# Designing a nanobody against citrate lyase acyl carrier protein

The target is the citrate lyase acyl carrier protein of Enterobacterales.

Target sequence: MTIKKGHAGTLESNDIMIFVEEKSSGFGIQIELSSIVEAQFGNAIRRTLAEEAVKAGFPDIYIKAVDKGALDCTIRARMETAIERAVSAALEER

Starting nanobody, numbered sequentially rather than by an antibody scheme: QVQLQESGGGLEQPGGSLRLSCATSGVILSFYMVGWYRQAPGKQRELVATFTRRGQPIYADFVEGRFTISRDNAKNTVYLQMNGLRPEDTAVYYCHAVRETSGSGYFLNYWGQGTQVTVSS

The two are predicted to dock like this:
Amino acid sequence: MTIKKGHAGTLESNDIMIFVEEKSSGFGIQIELSSIVEAQFGNAIRRTLAEEAVKAGFPDIYIKAVDKGALDCTIRARMETAIERAVSAALEER
Amino acid sequence: QVQLQESGGGLEQPGGSLRLSCATSGVILSFYMVGWYRQAPGKQRELVATFTRRGQPIYADFVEGRFTISRDNAKNTVYLQMNGLRPEDTAVYYCHAVRETSGSGYFLNYWGQGTQVTVSS
């Protein structure tokens, strides 16, 4: 079984760097977040990331994110791209 | 503690309709993402439709407007109305819920036992 891994984004201001790795059934969604706005928005960021994972069909996934103040729309776009890259990488290994 | 019970599957002809129900217990629907996945033989389980935590419905592209997800908070039940059924919709349909654990960044999945939907060719 090929493990799907991907990443997107940068460490620039107003961006978020996201790494994802598909996990086996039963793992759930685990998010390791470092954010310059953790105290105020950390939970909202985690919920956005988890929502995007479920929407993409990945209910068992590890997410590592380093947020430098990204807007919600940026977070969603980076997460979508990270997942897309994980899927593309797995297909190339076939 | 969390239990999801699907019903409403069955055999239909192309173009037909079915309504799936997911009775939930131990779930407060406004705090969970609750929805439907499906798995056809030899294929990976895939999202069909889900509610966001804010109650916005999200659909997979293949649904193409044929299915409608809804919920009744008083009955703790989530529905999938399936219209315009096609043979490729044949699959086991699973109710799925995601619960956020307090402050940990960990979200737990819950799955029902599945209900079979078969659309004859």
């Amino acid at each position: 079984m090929t493990i799907k891994k991907g990443h997107a984004g940068t460490l620039e201001s107003n961006d978020i760097m996201i790494f994802v790795e598909e996990k086996s059934s039963g793992f759930g969604i685990q998010i390791e977040l470092s954010s310059i706005v953790e105290a105020q928005f950390g939970n909202a960021i985690r919920r956005t990331l988890a929502e995007e994972a479920v929407k993409a069909g990945f209910p068992d996934i590890y997410i590592k994110a380093v947020d430098k103040g990204a807007l919600d729309c940026t977070i969603r776009a980076r997460m979508e791209t990270a997942i897309e890259r994980a899927v593309s990488a797995a297909l190339e290994e076939r | 503690q969390v239990q999801l019970q699907e019903s409403g599957g069955g055999l239909e002809q192309p173009g037909g309709s079915l309504r799936l129900s997911c009775a939930t217990s131990g779930v407060i629907l406004s705090f969970y993402m609750v929805g439907w996945y499906r798995q056809a033989p030899g294929k990976q389980r895939e999202l069909v439709a889900t509610f966001t935590r804010r109650g916005q419905p999200i659909y997979a592209d293949f649904v193409e407007g044929r299915f409608t997800i809804s919920r009744d908070n008083a009955k703790n039940t989530v529905y999938l109305q399936m219209n315009g059924l096609r043979p490729e919709d044949t699959a086991v349909y699973y109710c799925h819920a995601v619960r956020e654990t307090s402050g940990s960044g960990y979200f737990l999945n819950y799955w029902g036992q599945g209900t079979q939907v078969t659309v004859s060719s």

All structures and binding effects here are computed, and none has been checked by experiment.

## CDR2 and CDR3 across the interface

What does R53L+R54S+F107L do to the starting nanobody, the first parent? In CDR2, R53 lies near the like-charged target R47, and R54 has no steady contact. In CDR3, F107 shares a backbone hydrogen bond with target I29 and rests against target I29, I31, R46, R47 and A50.

The variant is expected to be a much weaker binder. It has no reliably modeled position on the target, so its contacts are unknown. Losing the well-surrounded ring at 107 is a plausible cause, though the changes are not separated here.

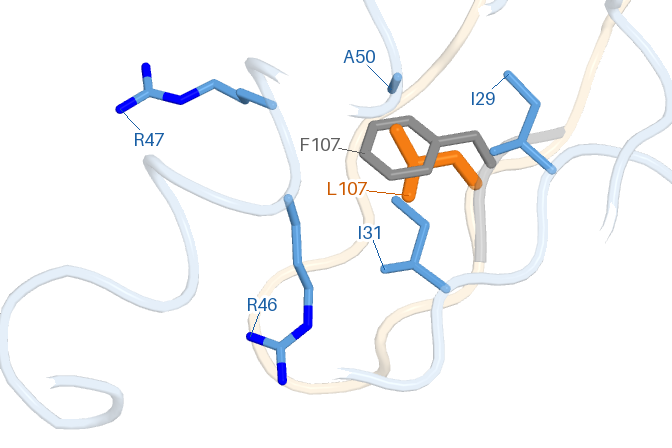
F107L beside target I29, I31, R46, R47 and A50, with the old side chain gray, the new one orange and target residues blue. Dashes in these pictures mark polar contacts in a single prediction; only those that persist from model to model count as bonds in the text.

How does R54Y+Y106F+N109H compare with the same parent? Binder R54 has no regular partner, while Y106 hydrogen-bonds to the backbone of target F27 and leans on Q30. Binder N109 sits against target P59, hydrogen-bonding to its backbone and to D60.

This set is computed to be strongly unfavorable, and no dependable complex emerges. Phenylalanine lacks tyrosine's hydroxyl, and histidine may not reproduce asparagine's geometry, so lost hydrogen bonds could be responsible.

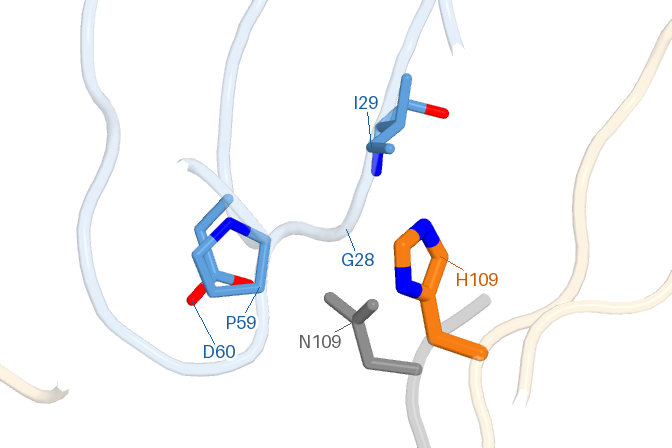
N109H with target G28, I29, P59 and D60.

What follows from F31D+T52D+R99K? Binder T52, in CDR2, touches target E51, whereas F31 in CDR1 and R99 in CDR3 make no lasting contact.

The variant is expected to be a stronger binder and becomes the parent. D31 and K99 still lack steady contacts, and D52 puts a negative charge near target E51. However, binder R53 trades its proximity to target R47 for a salt bridge with E51 and a hydrogen bond to T48, while approaching R76. This rearrangement may outweigh the new repulsions, but no single change can take the credit.

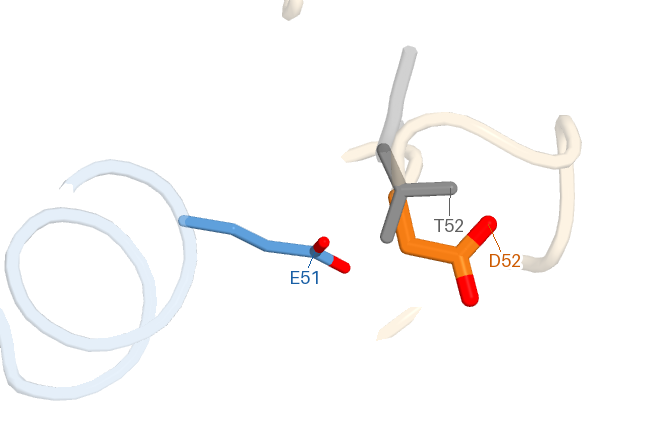
T52D next to target E51.

## CDR3 along the target's strand and helix

How does G105F+Y106S+F107Y fare? Binder G105 and F107 pair through their backbones with target I31 and I29, and Y106 hydrogen-bonds to target Q30. The F107 ring meets target I29, I31, R47 and A50.

A much weaker binder is expected. F105 reaches target R46 but loses the backbone bond, S106 only grazes the strand, and Y107 no longer meets target R47. Binder Y37 and R53 also lose hydrogen bonds. Together the changes probably disturb how the loop lies along the strand.

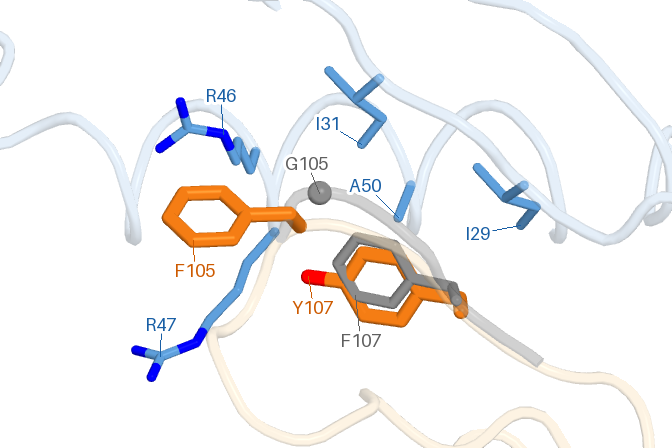
G105F and F107Y among target I29, I31, R46, R47 and A50.

What is the effect of I58V+E100Q+F107E? Binder I58 in CDR2 touches target K55, E100 in CDR3 forms a salt bridge with target R47, and F107 contacts both strand and helix.

The combination is computed to be highly unfavorable, with no trustworthy bound arrangement. Glutamine cannot keep the salt bridge, and placing glutamate beside the nonpolar target I29, I31 and A50 is likely to be costly.

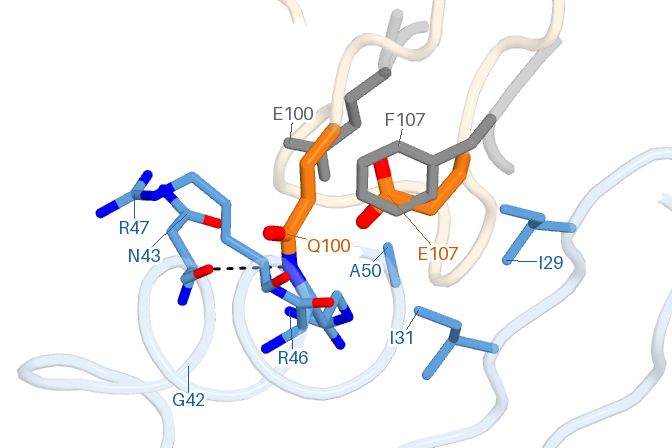
E100Q and F107E near target I29, I31, R46, R47 and A50.

What happens with E100P+S104D+N109F, all in CDR3? Binder E100 pairs with target R47, S104 brushes target I31, and N109 hydrogen-bonds to target P59 and D60.

This variant is expected to be a far weaker binder, and its placement is too uncertain to read contacts from. Neither proline nor phenylalanine can supply the old polar side-chain interactions, and proline may also distort the loop.

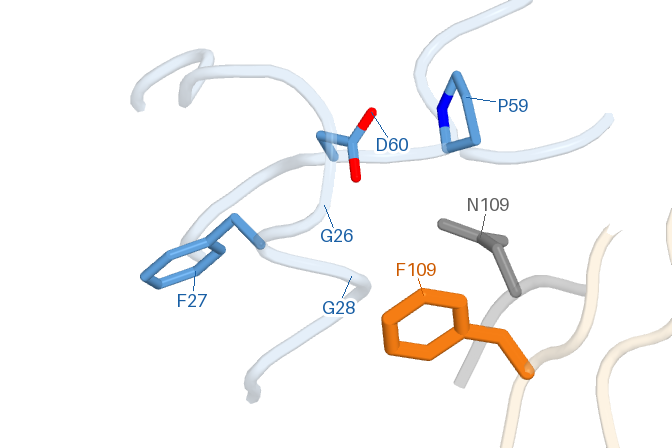
N109F with target G26, F27, G28, P59 and D60.

## The helix face and its neighboring loops

What does R53F do by itself? Binder R53 lies against target R47, hydrogen-bonds to T48, forms a salt bridge with E51 and sits near the positive R76.

The change is computed to be favorable and is carried forward in the new parent. F53 rests on target R47 and E51, and its backbone hydrogen-bonds to E51. Covering the carbon-rich stems of these charged residues, with less repulsion from target R76, appears to be worth more than the lost salt bridge.

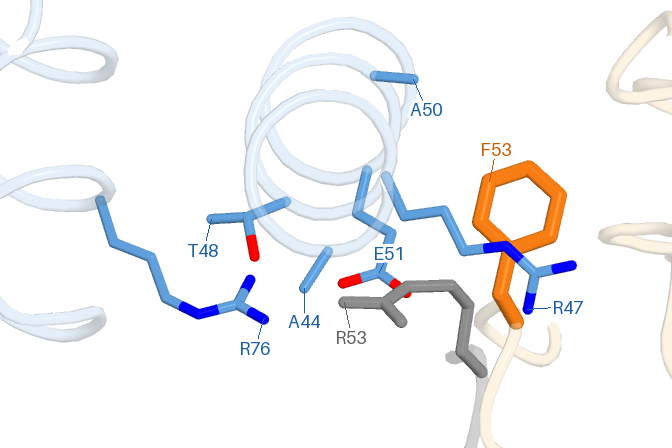
R53F beside target R47, T48, E51 and R76.

How does this parent respond to R54E+F107L+N109D? Binder R54 is near target R76, and F107 touches target I29, I31, R46 and A50. Binder N109 bonds to target P59 and D60.

The result is expected to be a much weaker binder. E54 gains a salt bridge with target R47 but approaches E51. L107 keeps its backbone bond yet nestles against only target I31, while D109 loses its hydrogen bonds and faces the negative target D60. Reduced packing and charge repulsion probably both contribute.

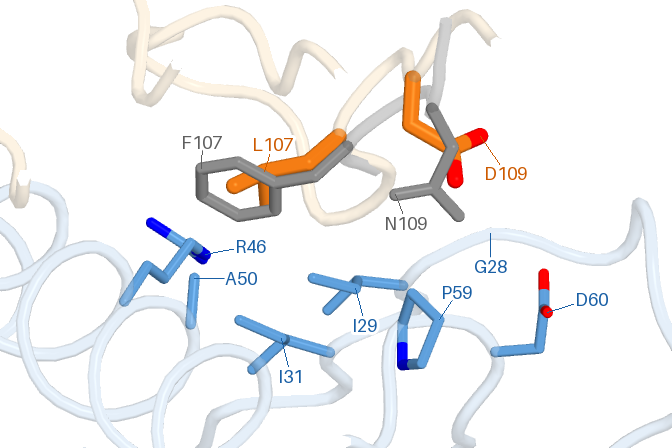
F107L and N109D with target I29, I31, R46, A50, P59 and D60.

Where does M33F+I58S+Y106F lead? Binder M33 in CDR1 touches target E51 and V54, and I58 touches target K55. Binder Y106 lies on target Q30 and bonds to the F27 backbone.

These changes are computed to be unfavorable. F33 adds contact with target A50, and S58 still reaches target K55, but F106 loses the bond to target F27 and binder F53 loses its bond to target E51. The added contact may not repay those hydrogen bonds.

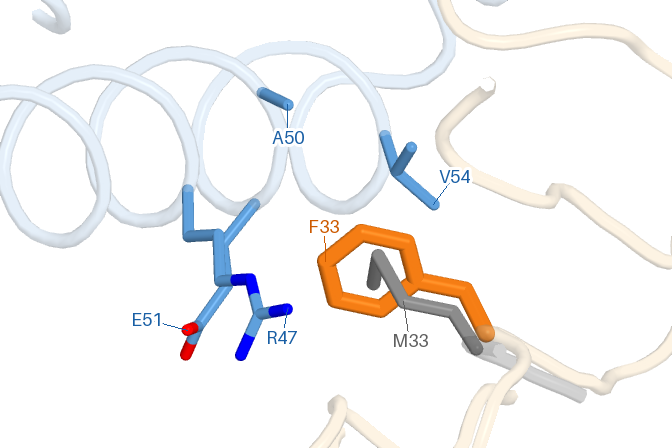
M33F against target R47, A50, E51 and V54.

What comes of V34I, at a CDR1 position with no consistent target contact?

Predicted binding is about the same, so the parent stays. I34 also makes no steady contact, which probably explains why the extra methyl group matters so little.

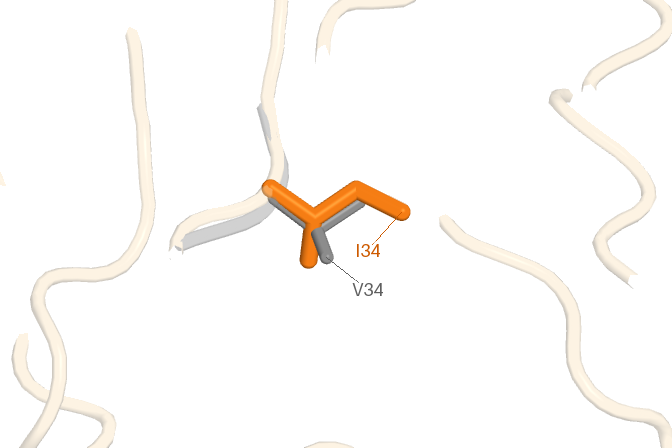
V34I, with no target residue close enough to be drawn.

How does F53L+G105N+N109W turn out? Binder F53 covers target R47 and E51, G105 pairs with the backbone of target I31, and N109 bonds to target P59 and D60.

It is computed to be strongly unfavorable. L53 no longer lies against target E51, and W109 loses the bond to target D60. Yet N105 gains a hydrogen bond to target R46, and W109 reaches target I29 and V54. The contacts alone do not explain so large a drop.

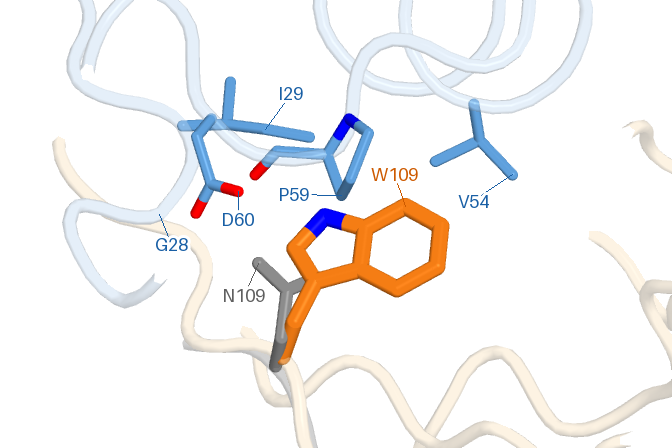
N109W among target G28, I29, V54, P59 and D60.

What does S30D bring? This CDR1 serine makes only glancing contact with target R47.

The change is computed to be roughly neutral and is not kept. D30 forms no steady contact, so it seems too peripheral to make a salt bridge with target R47.

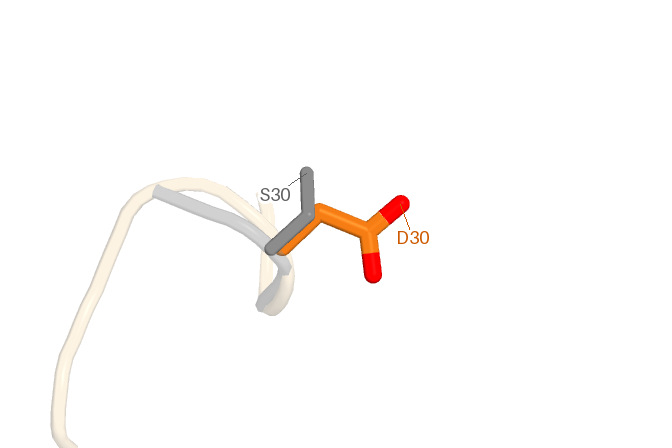
S30D, with no target residue near enough to show.

## The strand-pairing segment of CDR3

What results from G105E+Y106I+F107L? Binder G105 and F107 pair with the target strand, Y106 engages target F27 and Q30, and the F107 ring touches target I29, I31, R46 and A50.

The variant is expected to be a far weaker binder. Both backbone pairings survive, but E105 sits near the negative target E32, I106 loses the bond to target F27, and L107 loses the ring's packing. Backbone pairing alone is apparently not enough.

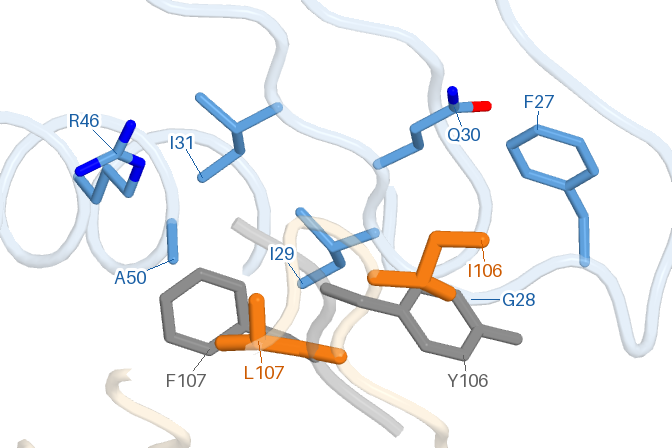
Y106I and F107L beside target F27, I29, Q30, I31, R46 and A50.

What does F107L do alone? The parent's phenylalanine spans target I29 and I31 on the strand and R46 and A50 on the helix.

This single change is computed to be strongly unfavorable. L107 keeps the backbone bond and touches target I29, I31 and A50, but not R46. Leucine probably fills the space less fully than the broad ring, a cost that may contribute to every earlier variant containing it.

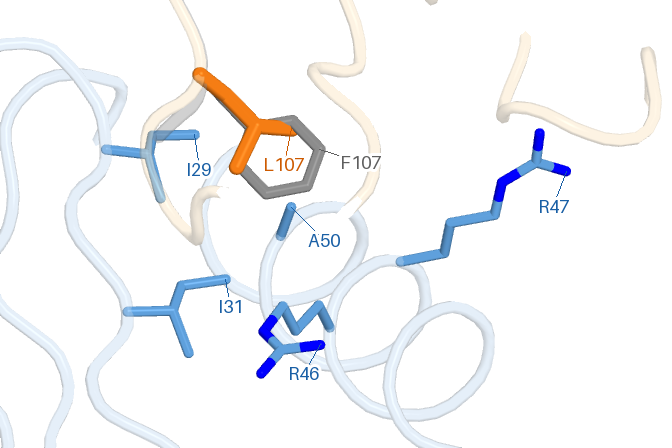
F107L amid target I29, I31, R46, R47 and A50.

How does G105R+Y106S+N109D compare? Binder G105 bonds to target I31, Y106 to target F27, and N109 to target P59 and D60.

A much weaker binder is expected, even with F107 intact. R105 keeps its backbone bond but nears the positive target R46, and S106 loses the bond to target F27. D109 exchanges its hydrogen bonds for a like-charge encounter with target D60. Repulsion and lost bonds likely act together.

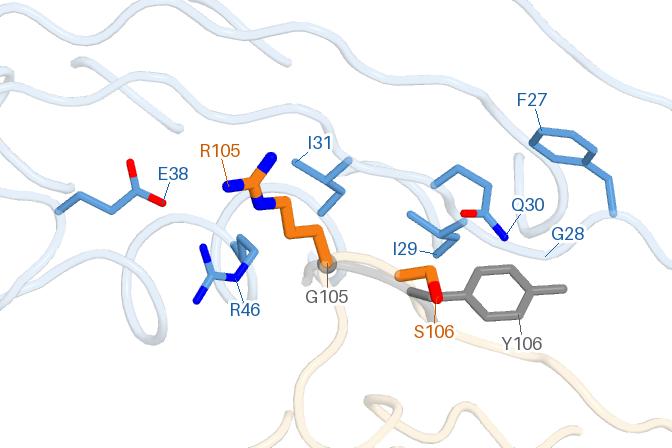
G105R and Y106S near target F27, Q30, I31 and R46.

## CDR2 against the helix

What is the effect of F53L alone? Binder F53 lies across target R47 and E51, with a backbone hydrogen bond to E51.

The variant is expected to be a weaker binder. L53 keeps the same partners, so the contacts do not explain the difference. A flat ring may simply cover this surface better than a branched chain.

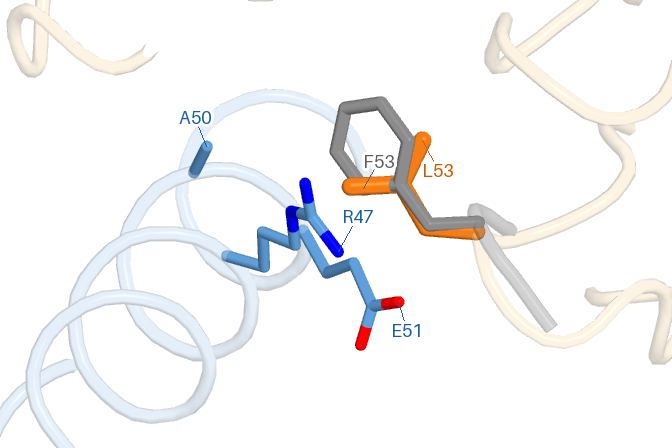
F53L with target R47, A50 and E51.

How does D31G+F53I+R54H fare? Binder D31 skims target R47, F53 rests on target R47 and E51, and R54 is close to target R76.

The set is computed to be highly unfavorable. G31 has no steady contact, I53 keeps target E51 but loses R47, and H54 only brushes target E51 and R76. Binder framework residue L47 also parts from target K55. Poorer coverage of the helix may outweigh any relief from repulsion.

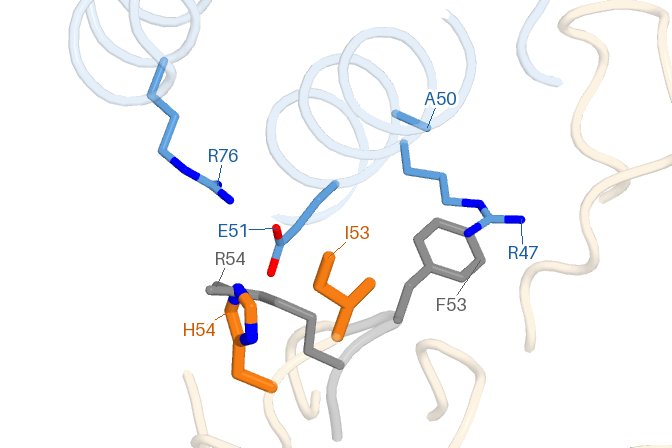
F53I and R54H beside target R47, A50, E51 and R76.

## The whole interface

The best design overall carries F31D+T52D+R53F+R99K and is expected to be a much stronger binder than the starting nanobody, with a confidently modeled interface.

Final sequence: QVQLQESGGGLEQPGGSLRLSCATSGVILSDYMVGWYRQAPGKQRELVATFDFRGQPIYADFVEGRFTISRDNAKNTVYLQMNGLRPEDTAVYYCHAVKETSGSGYFLNYWGQGTQVTVSS

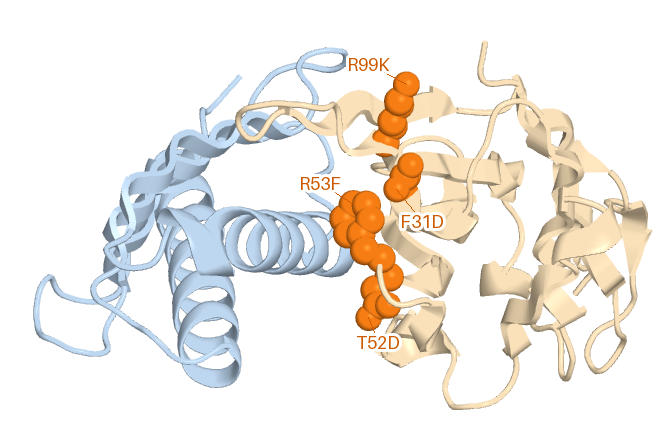
The final complex, with the target pale blue, the binder pale orange and side chains that differ from the start as orange spheres.

The predictions favor a CDR3 that pairs with target I31 and I29 through the backbones of binder G105 and F107. Phenylalanine at 107 is the clearest requirement, since even leucine is very costly. Glycine at 105, tyrosine at 106, asparagine at 109 and the E100 salt bridge to target R47 also look worth keeping, although these positions were changed only in combinations.

On the helix, the predictions favor phenylalanine over arginine or leucine at binder position 53, lying across target R47 and E51. Binder M33, L47, I58 and H96 add contact around target E51, V54 and K55, while framework Y37 and W111 meet target P59.

They argue against shrinking the rings at 53 and 107, giving up the hydrogen bonds of Y106 and N109, or placing like charges near target E32, R46 or D60. Charge needs judging in context, however, since the best design accommodates binder D52 near target E51 and binder R54 near target R76.